# Mutating a minibinder against a Candida glabrata protein

The target was a protein, or possibly one domain of it, encoded on chromosome J of Candida glabrata strain CBS138.

Target sequence: MDWNVSDVVTDKKSKFQARCCFLRDQKDIPDILQGMIQSDKHIAKASHMHMYAWRTGTEELKGNEKQTKKKNNKKQDEVVQLKNVQQGSSDCGEAGAGQRLLTLLERSNAFNVIVIVTRWYGGTPLGPARFRHICSAALQSLRIGGFVP

Starting binder, 92 residues: SLEERLRRLRRRMRRLERRIRRARRAGNREEARRLVRELRRTMIEFGRAMEELYADYVRGFAISIDDDEATLRIYFVIGGKLFALIMRYPLQ

Predicted structure:
């Protein structure tokens, strides 16, 4: 996976880290999450392994399908229309986190991406501050990946 | 101009593509990884320049890199419809 990984945000010993990657289709999400967990044993010990949100569009090719030039075997740039925009989220036990991440993607016009936040609980409740950390980490990962300005 | 910058960035991405393939065929995995990171940074610069030049239409971009290919998608809206310009760079 080509992960774009945020710095770790620490508050009262709780730690938050986000990562994001390209997402073509929601059916790939289970494999993406499994790959994330398998790639880093520290994630498997997190209190909340994957709060996430995603948005995708279906790529529909238009026009001539036979416009491959014989003289140039390189793939050419192509323009496709995106249809059937779909989106979703998961709290992973952190109530409200998925919707906050989804709102972030919507407001940022981010497409074909999944953003995932991992939390290691530090023993002290954070209250509403946890959502700032979740969103701050997510935004950093999205900026690193170029999914948002 | 931003148009000239886009042309330079596009040439740089094509050059990086060739260098990555050469490094991989030579077995130099560390050099290939370094060049892939540079390609990703260059794709980000291209996407941001597109956002600046075509601010009325461009809505964002996405980068996807695997062992075989690096792809940059530029998202834009024309006539109320959402499109992607897809630029592909083979790495094998």
């Amino acid at each position: 996976m080509d992960w774009n990984v945020s710095d770790v945000v620490t508050d009262k010993k709780s730690k938050f880290q986000a990562r994001c990657c390209f997402l073509r289709d929601q059916k790939d999400i289970p494999d993406i999450l499994q790959g994330m967990i398998q790639s880093d044993k520290h994630i498997a010990k997190a209190s909340h392994m994957h709060m996430y949100a995603w948005r995708t569009g279906t790529e529909e090719l238009k026009g001539n399908e036979k416009q491959t030039k014989k003289k140039n075997n390189k793939k050419q740039d192509e323009v496709v229309q995106l249809k059937n925009v779909q989106q979703g989220s998961s709290d992973c036990g952190e109530a409200g986190a998925g919707q906050r991440l989804l709102t972030l993607l919507e407001r940022s016009n981010a497409f074909n991406v999944i953003v995932i936040v991992t939390r290691w609980y530090g023993g002290t409740p954070l209250g509403p501050a946890r959502f700032r950390h979740i969103c701050s980490a997510a935004l950093q990962s999205l900026r690193i990946g170029g999914f948002v300005p | 101009s931003l148009e000239e910058r886009l042309r330079r960035l596009r040439r740089r991405m094509r050059r990086l593509e060739r260098r990555i393939r050469r490094a991989r065929r030579a077995g130099n995995r560390e050099e290939a990884r370094r060049l892939v990171r540079e390609l990703r940074r260059t794709m980000i610069e291209f996407g941001r320049a597109m956002e600046e030049l075509y601010a009325d239409y461009v809505r964002g971009f996405a980068i996807s890199i695997d062992d075989d290919e690096a792809t940059l998608r530029i998202y834009f809206v024309i006539g109320g419809k959402l499109f992607a310009l897809i630029m592909r760079y083979p790495l094998q």

The binder's third strand paired with a target strand through backbone hydrogen bonds to Glu78, Val80 and Leu82. Its other strands reached target Phe22, Phe111 and Phe147, while its second helix lay near the target's termini.

All structures and binding outcomes here were predicted computationally, not measured. Each variant was built from and compared with the incumbent, the best design so far. Mutations always refer to the binder.

## F61I/F83Y/I86V

Phe61, in strand 1, touched target Gly146. In strand 3, Phe83 covered target Val79 through Gln81, and Ile86 met target Val80. The variant ranked better and became the incumbent.

Ile61 kept its contact, Tyr83 lay against target Val79 and Gln81, and Val86 shifted to target Glu78. Binder Ala62 also gained target Phe22, suggesting a snugger sheet, though no single mutation could be credited.

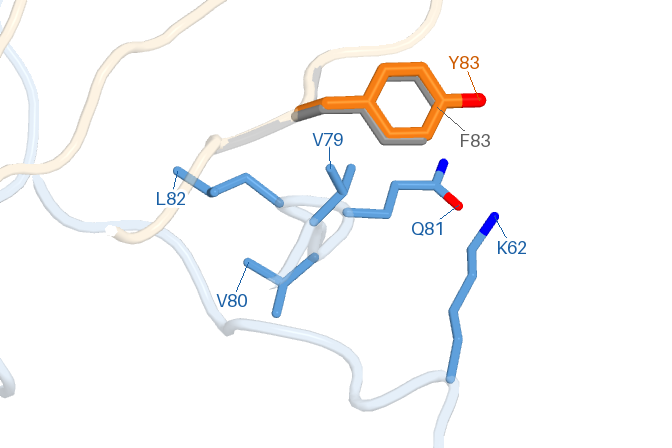
F83Y near target Val79, Val80 and Gln81, with the old side chain gray, the new one orange and target residues blue. Dashes in these pictures mark polar contacts in a single prediction; the description keeps to bonds found in a majority of the models.

## I61W/I65Y/V86N

Ile61 rested on target Gly146, Ile65 grazed target Asp2, and Val86 touched target Glu78. Predicted binding was far worse.

Hydrogen bonds formed to target Gly146, Asp2 and Glu59, but binder Ala62 lost target Phe22. Bulky tryptophan may have displaced the sheet, and asparagine generally suits strands less well than valine.

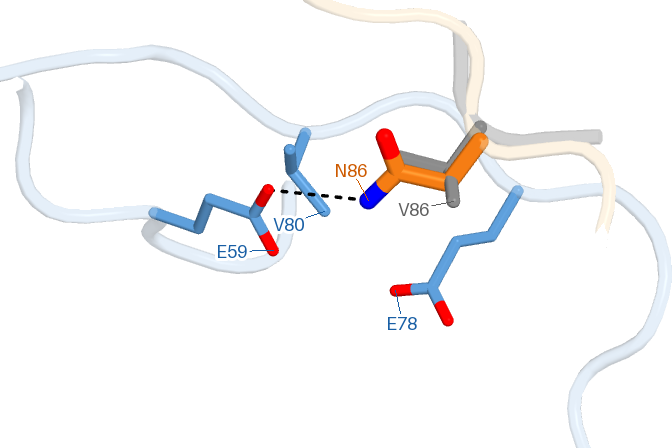
V86N beside target Glu59, Glu78 and Val80.

## G47A/V77E/A84V

Gly47 and Val77 had no stable target contacts, while Ala84 paired with target Val80's backbone. This combination ranked far worse.

Val84 kept the pairing and reached target Leu82, so the contacts did not explain the drop. A charge replacing hydrophobic Val77 may have disturbed the binder's fold.

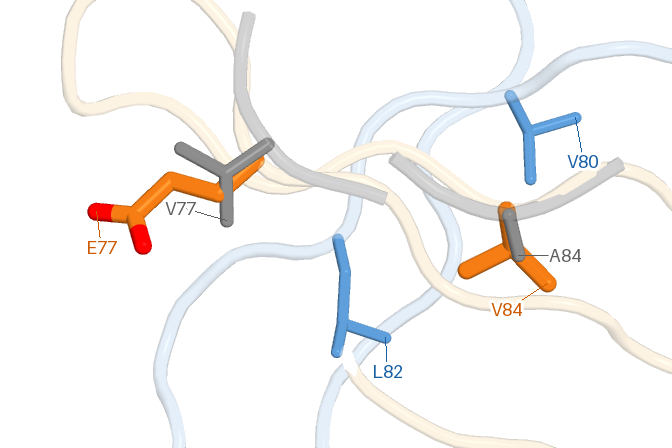
A84V and V77E with target Val80 and Leu82.

## R40L/I61N/I65S

Arg40, in helix 2, formed a salt bridge with target Asp2 and a hydrogen bond with target Asn4. Ile61 touched target Gly146, and Ile65 skimmed Asp2. The mutations were expected to hurt badly.

Leu40 lost both polar bonds, although Asn61 bonded to target Gly146's backbone. Removing two strand-favoring isoleucines may also have loosened strand 1.

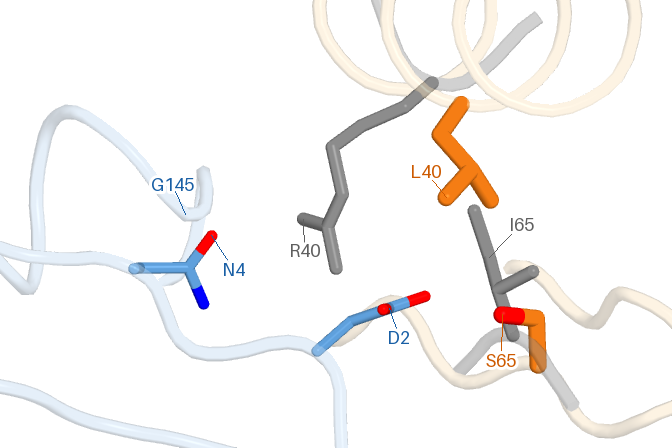
R40L and I65S near target Asp2, Asn4 and Gly145.

## S64V/R73E/L82M

Ser64 and Arg73 touched target Phe22, with Arg73 also bridging to target Glu59. Binder Leu82 nestled against target Leu82 and Phe111. The variant ranked far worse.

It could not be placed reliably on the target. Charge reversal opposite Glu59 was a plausible cause, turning attraction into repulsion.

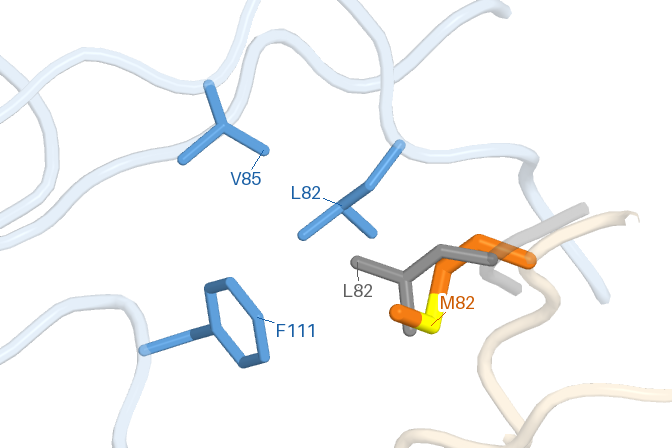
L82M, overlaid on the incumbent's pose, near target Leu82, Val85 and Phe111.

## I63L/S64T/L85R

Ile63 brushed target Phe22, Gly145 and Phe147, Ser64 contacted Phe22, and Leu85 lay loosely along target Asp77 through Val79. This design was predicted to bind far worse.

Arg85 gained a salt bridge to target Asp77, but Ala62 lost target Phe22 and binder Tyr75 lost its hydrogen bond to target Asn112. Altered branching in strand 1 may have unseated the sheet.

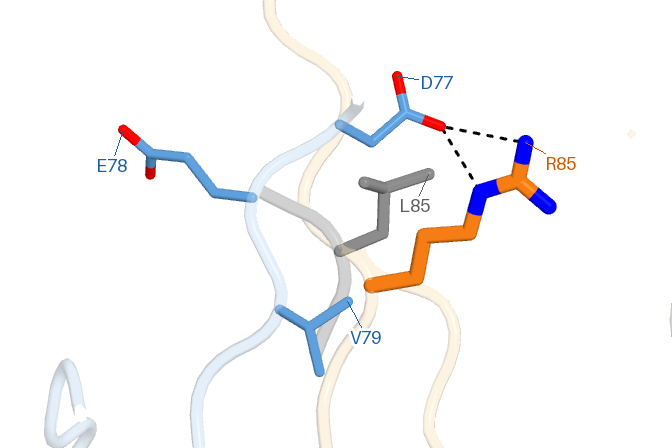
L85R alongside target Asp77, Glu78 and Val79.

## E45A/E51R/L53K

Of these helix 2 residues, only Glu51 approached the target, just reaching its Pro149. The changes were expected to help and were carried forward.

Arg51 settled against Pro149, while Ala45 and Lys53 made no lasting contact. Replacing acidic groups near the target's C-terminus may have eased repulsion, though the individual contributions were unresolved.

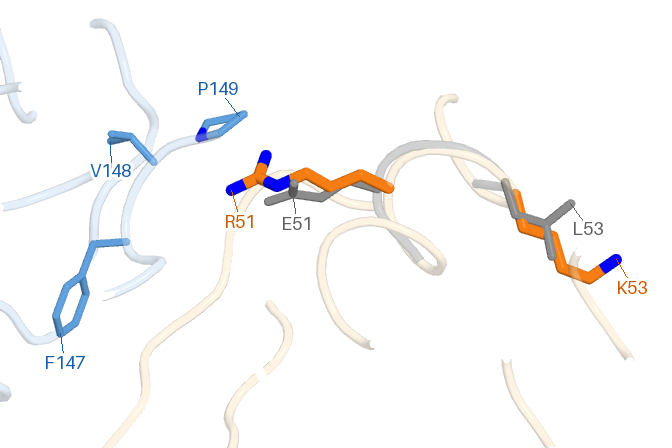
E51R and L53K with target Phe147, Val148 and Pro149.

## R10H/I44Y/P90Y

Arg10, in helix 1, formed a salt bridge with target Asp77, Ile44 touched target Gly146, and Pro90 had no regular partner. The result ranked far worse.

His10 held Asp77 by only a hydrogen bond, Tyr44 bonded to target Ile144's backbone, and Tyr90 reached target Lys74. Binder Arg14 took over the salt bridge while Val86 lost its packing against target Glu78, suggesting an unfavorable shift.

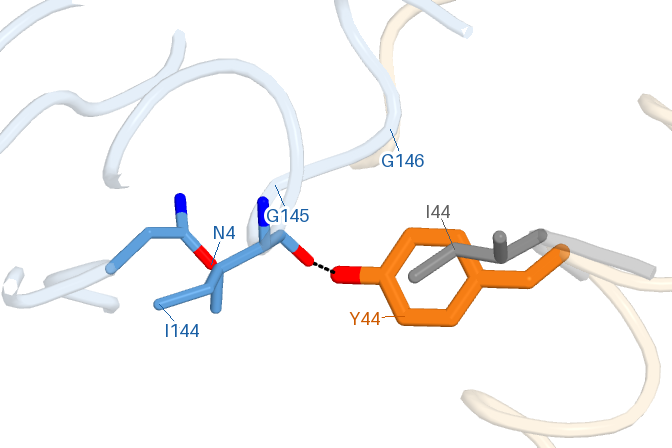
I44Y near target Ile144, Gly145 and Gly146.

## R40Y/F76S/V86L

Arg40 bonded to target Asp2, Asn4 and Gly145, Phe76 grazed target Val79, and Val86 touched target Glu78. The ranking was about the same, so the incumbent stayed.

Tyr40 lost the salt bridge but kept both hydrogen bonds, and Leu86 leaned onto target Val80. Extra packing around target Gly145 may have offset the loss.

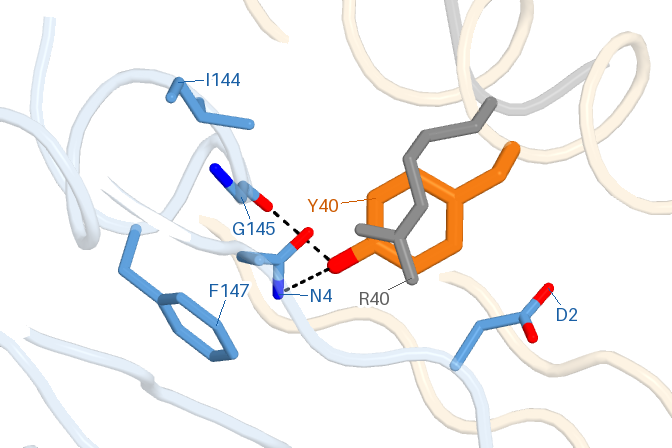
R40Y among target Asp2, Asn4 and Gly145.

## R51L/L82W/L85Y

Arg51 contacted target Pro149, binder Leu82 met target Leu82 and Phe111, and Leu85 skimmed the target strand. The variant was predicted to bind worse.

Leu51 retained Pro149, Trp82 added target Asn109, and Tyr85 hydrogen-bonded to target Asp77. These gains left the decline unexplained, though tryptophan's bulk or the lost positive charge could have mattered.

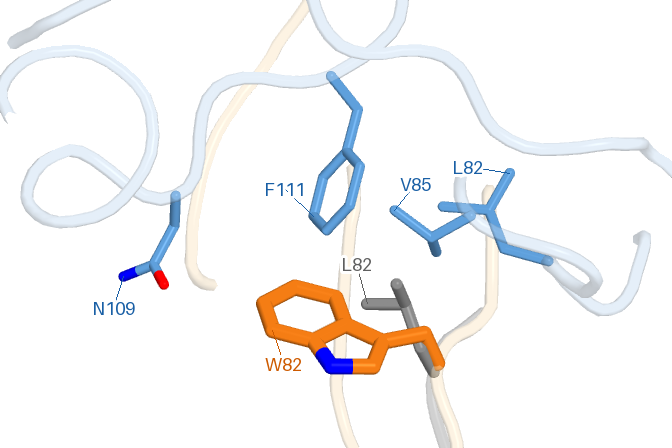
L82W beside target Leu82, Asn109 and Phe111.

## I44R/R51V/A84V

Ile44 touched target Gly146, Arg51 lay on target Pro149, and Ala84 paired with target Val80. Together, the mutations ranked worse.

Arg44 traded its packing for a hydrogen bond to target Ile144's backbone, and Val51 kept Pro149. Val84 reached target Leu82 as Val86 lost packing against target Glu78, hinting at crowding between the strands.

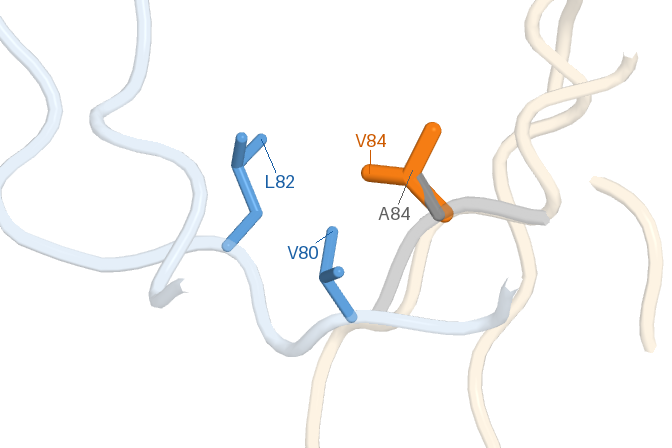
A84V opposite target Val80 and Leu82.

## F76L/L82Y/A84V

Phe76 brushed target Val79, while binder Leu82 and Ala84 paired with the target strand. These substitutions were expected to hurt.

Leu76 lost touch with the target, and Tyr82 kept leucine's partners. Again Val84 met target Leu82 while Val86's packing lapsed, consistent with limited room at position 84.

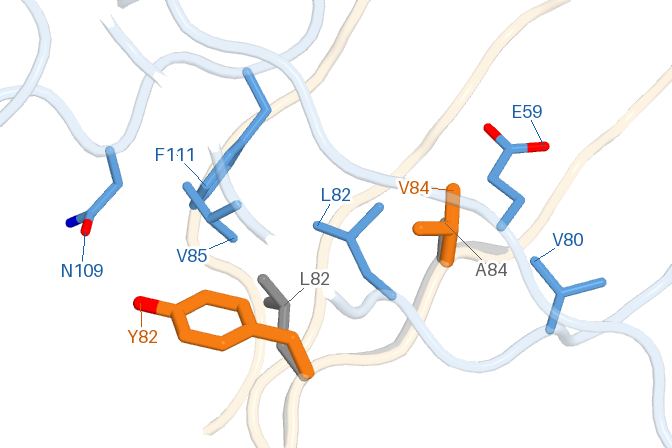
L82Y and A84V near target Val80, Leu82 and Phe111.

## I44W/A84G/P90D

Ile44 sat against target Gly146, Ala84 bonded to target Val80, and Pro90 lacked a steady partner. The variant ranked far worse.

Trp44 covered target Gly145 and Gly146, and Gly84 stayed paired. However, Tyr75 lost its bond to target Asn112, and Tyr83 lost target Val79. Glycine's flexibility or tryptophan's size may have disrupted the sheet's fit.

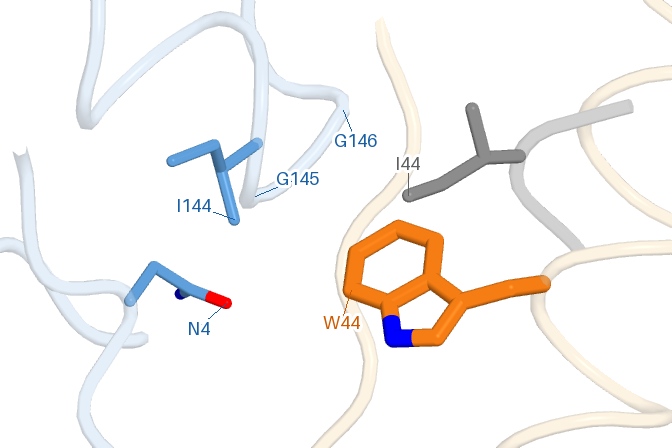
I44W beside target Ile144, Gly145 and Gly146.

## A62F/R73M/F76W

Ala62 fitted against target Phe22 and Phe147, Arg73 engaged target Phe22 and Glu59, and Phe76 grazed target Val79. Binding was predicted to be far worse.

No dependable bound arrangement emerged. Phenylalanine may have overfilled alanine's space, and methionine could not supply arginine's salt bridge.

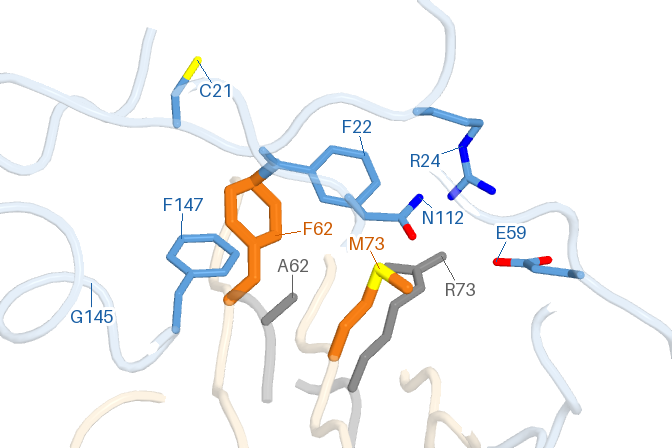
A62F and R73M with target Phe22, Glu59 and Phe147.

## E52R/G60S/L85F

Glu52 had no stable target contact, Gly60 just reached target Asn109, and Leu85 skimmed target Asp77 through Val79. This variant ranked better and replaced the incumbent.

Ser60 hydrogen-bonded to Asn109's backbone, and Phe85 rested against Asp77. Firming up these loose contacts may have helped, as might the charge of Arg52, which still lacked a direct partner.

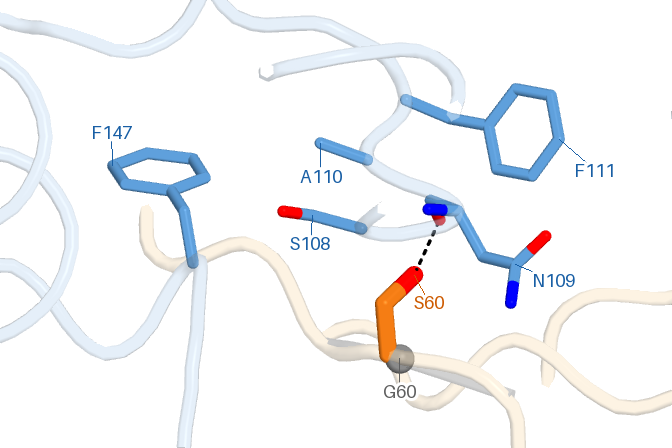
G60S near target Ser108, Asn109 and Ala110.

## R10N/R40H/L82R

Arg10 and Arg40 formed salt bridges with target Asp77 and Asp2, respectively, and binder Leu82 met target Leu82 and Phe111. The mutations were expected to hurt substantially.

Both bridges vanished, along with the hydrogen bond to target Asn4. Arg82 kept leucine's contacts but put a charge against hydrophobic side chains, probably adding to the cost.

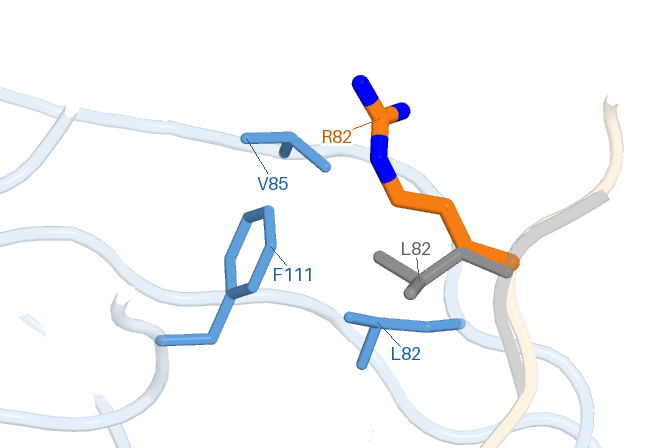
L82R beside target Leu82, Val85 and Phe111.

## What this target wants from a binder

The best design combined F61I/F83Y/I86V, E45A/E51R/L53K and E52R/G60S/L85F. It ranked far better than the start, with a confidently predicted interface.

Final sequence: SLEERLRRLRRRMRRLERRIRRARRAGNREEARRLVRELRRTMIAFGRAMRRKYADYVRSIAISIDDDEATLRIYFVIGGKLYAFVMRYPLQ

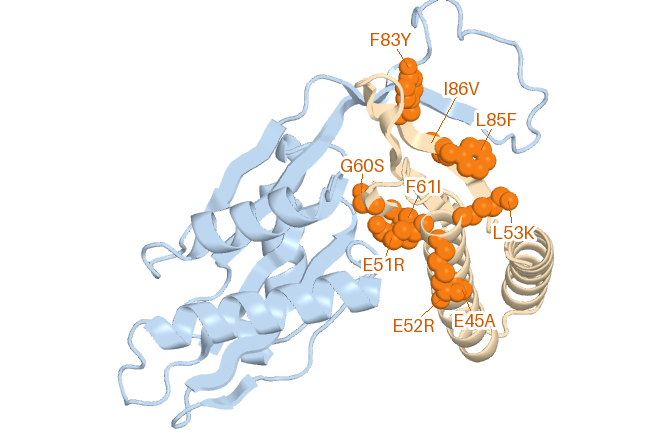
The final complex, with the target pale blue, the binder pale orange and mutated side chains as orange spheres.

Because mutations came in groups, preferences at single positions remain inferences. The predictions favored strand pairing through binder positions 82, 84 and 86, with leucine, alanine and an aliphatic residue, respectively, and aromatics at 83 and 85. They also favored small residues at 62 and 64 against target Phe22, isoleucines at 44 and 61 against target Gly146, and hydrogen bonds from Ser60 and Tyr75 to target Asn109 and Asn112.

Around that core, the favored design kept arginines at 10, 40, 73 and 88 opposite target Asp77, Asp2, Glu59 and Glu78, plus Arg51 on target Pro149. Tyrosine appeared tolerable at 40. The predictions argued against removing Arg73, enlarging 44 or 62, replacing Ala84, or putting a ring or charge at 82. New contacts often accompanied worse rankings, so preserving the sheet's fit seemed to matter more than adding them.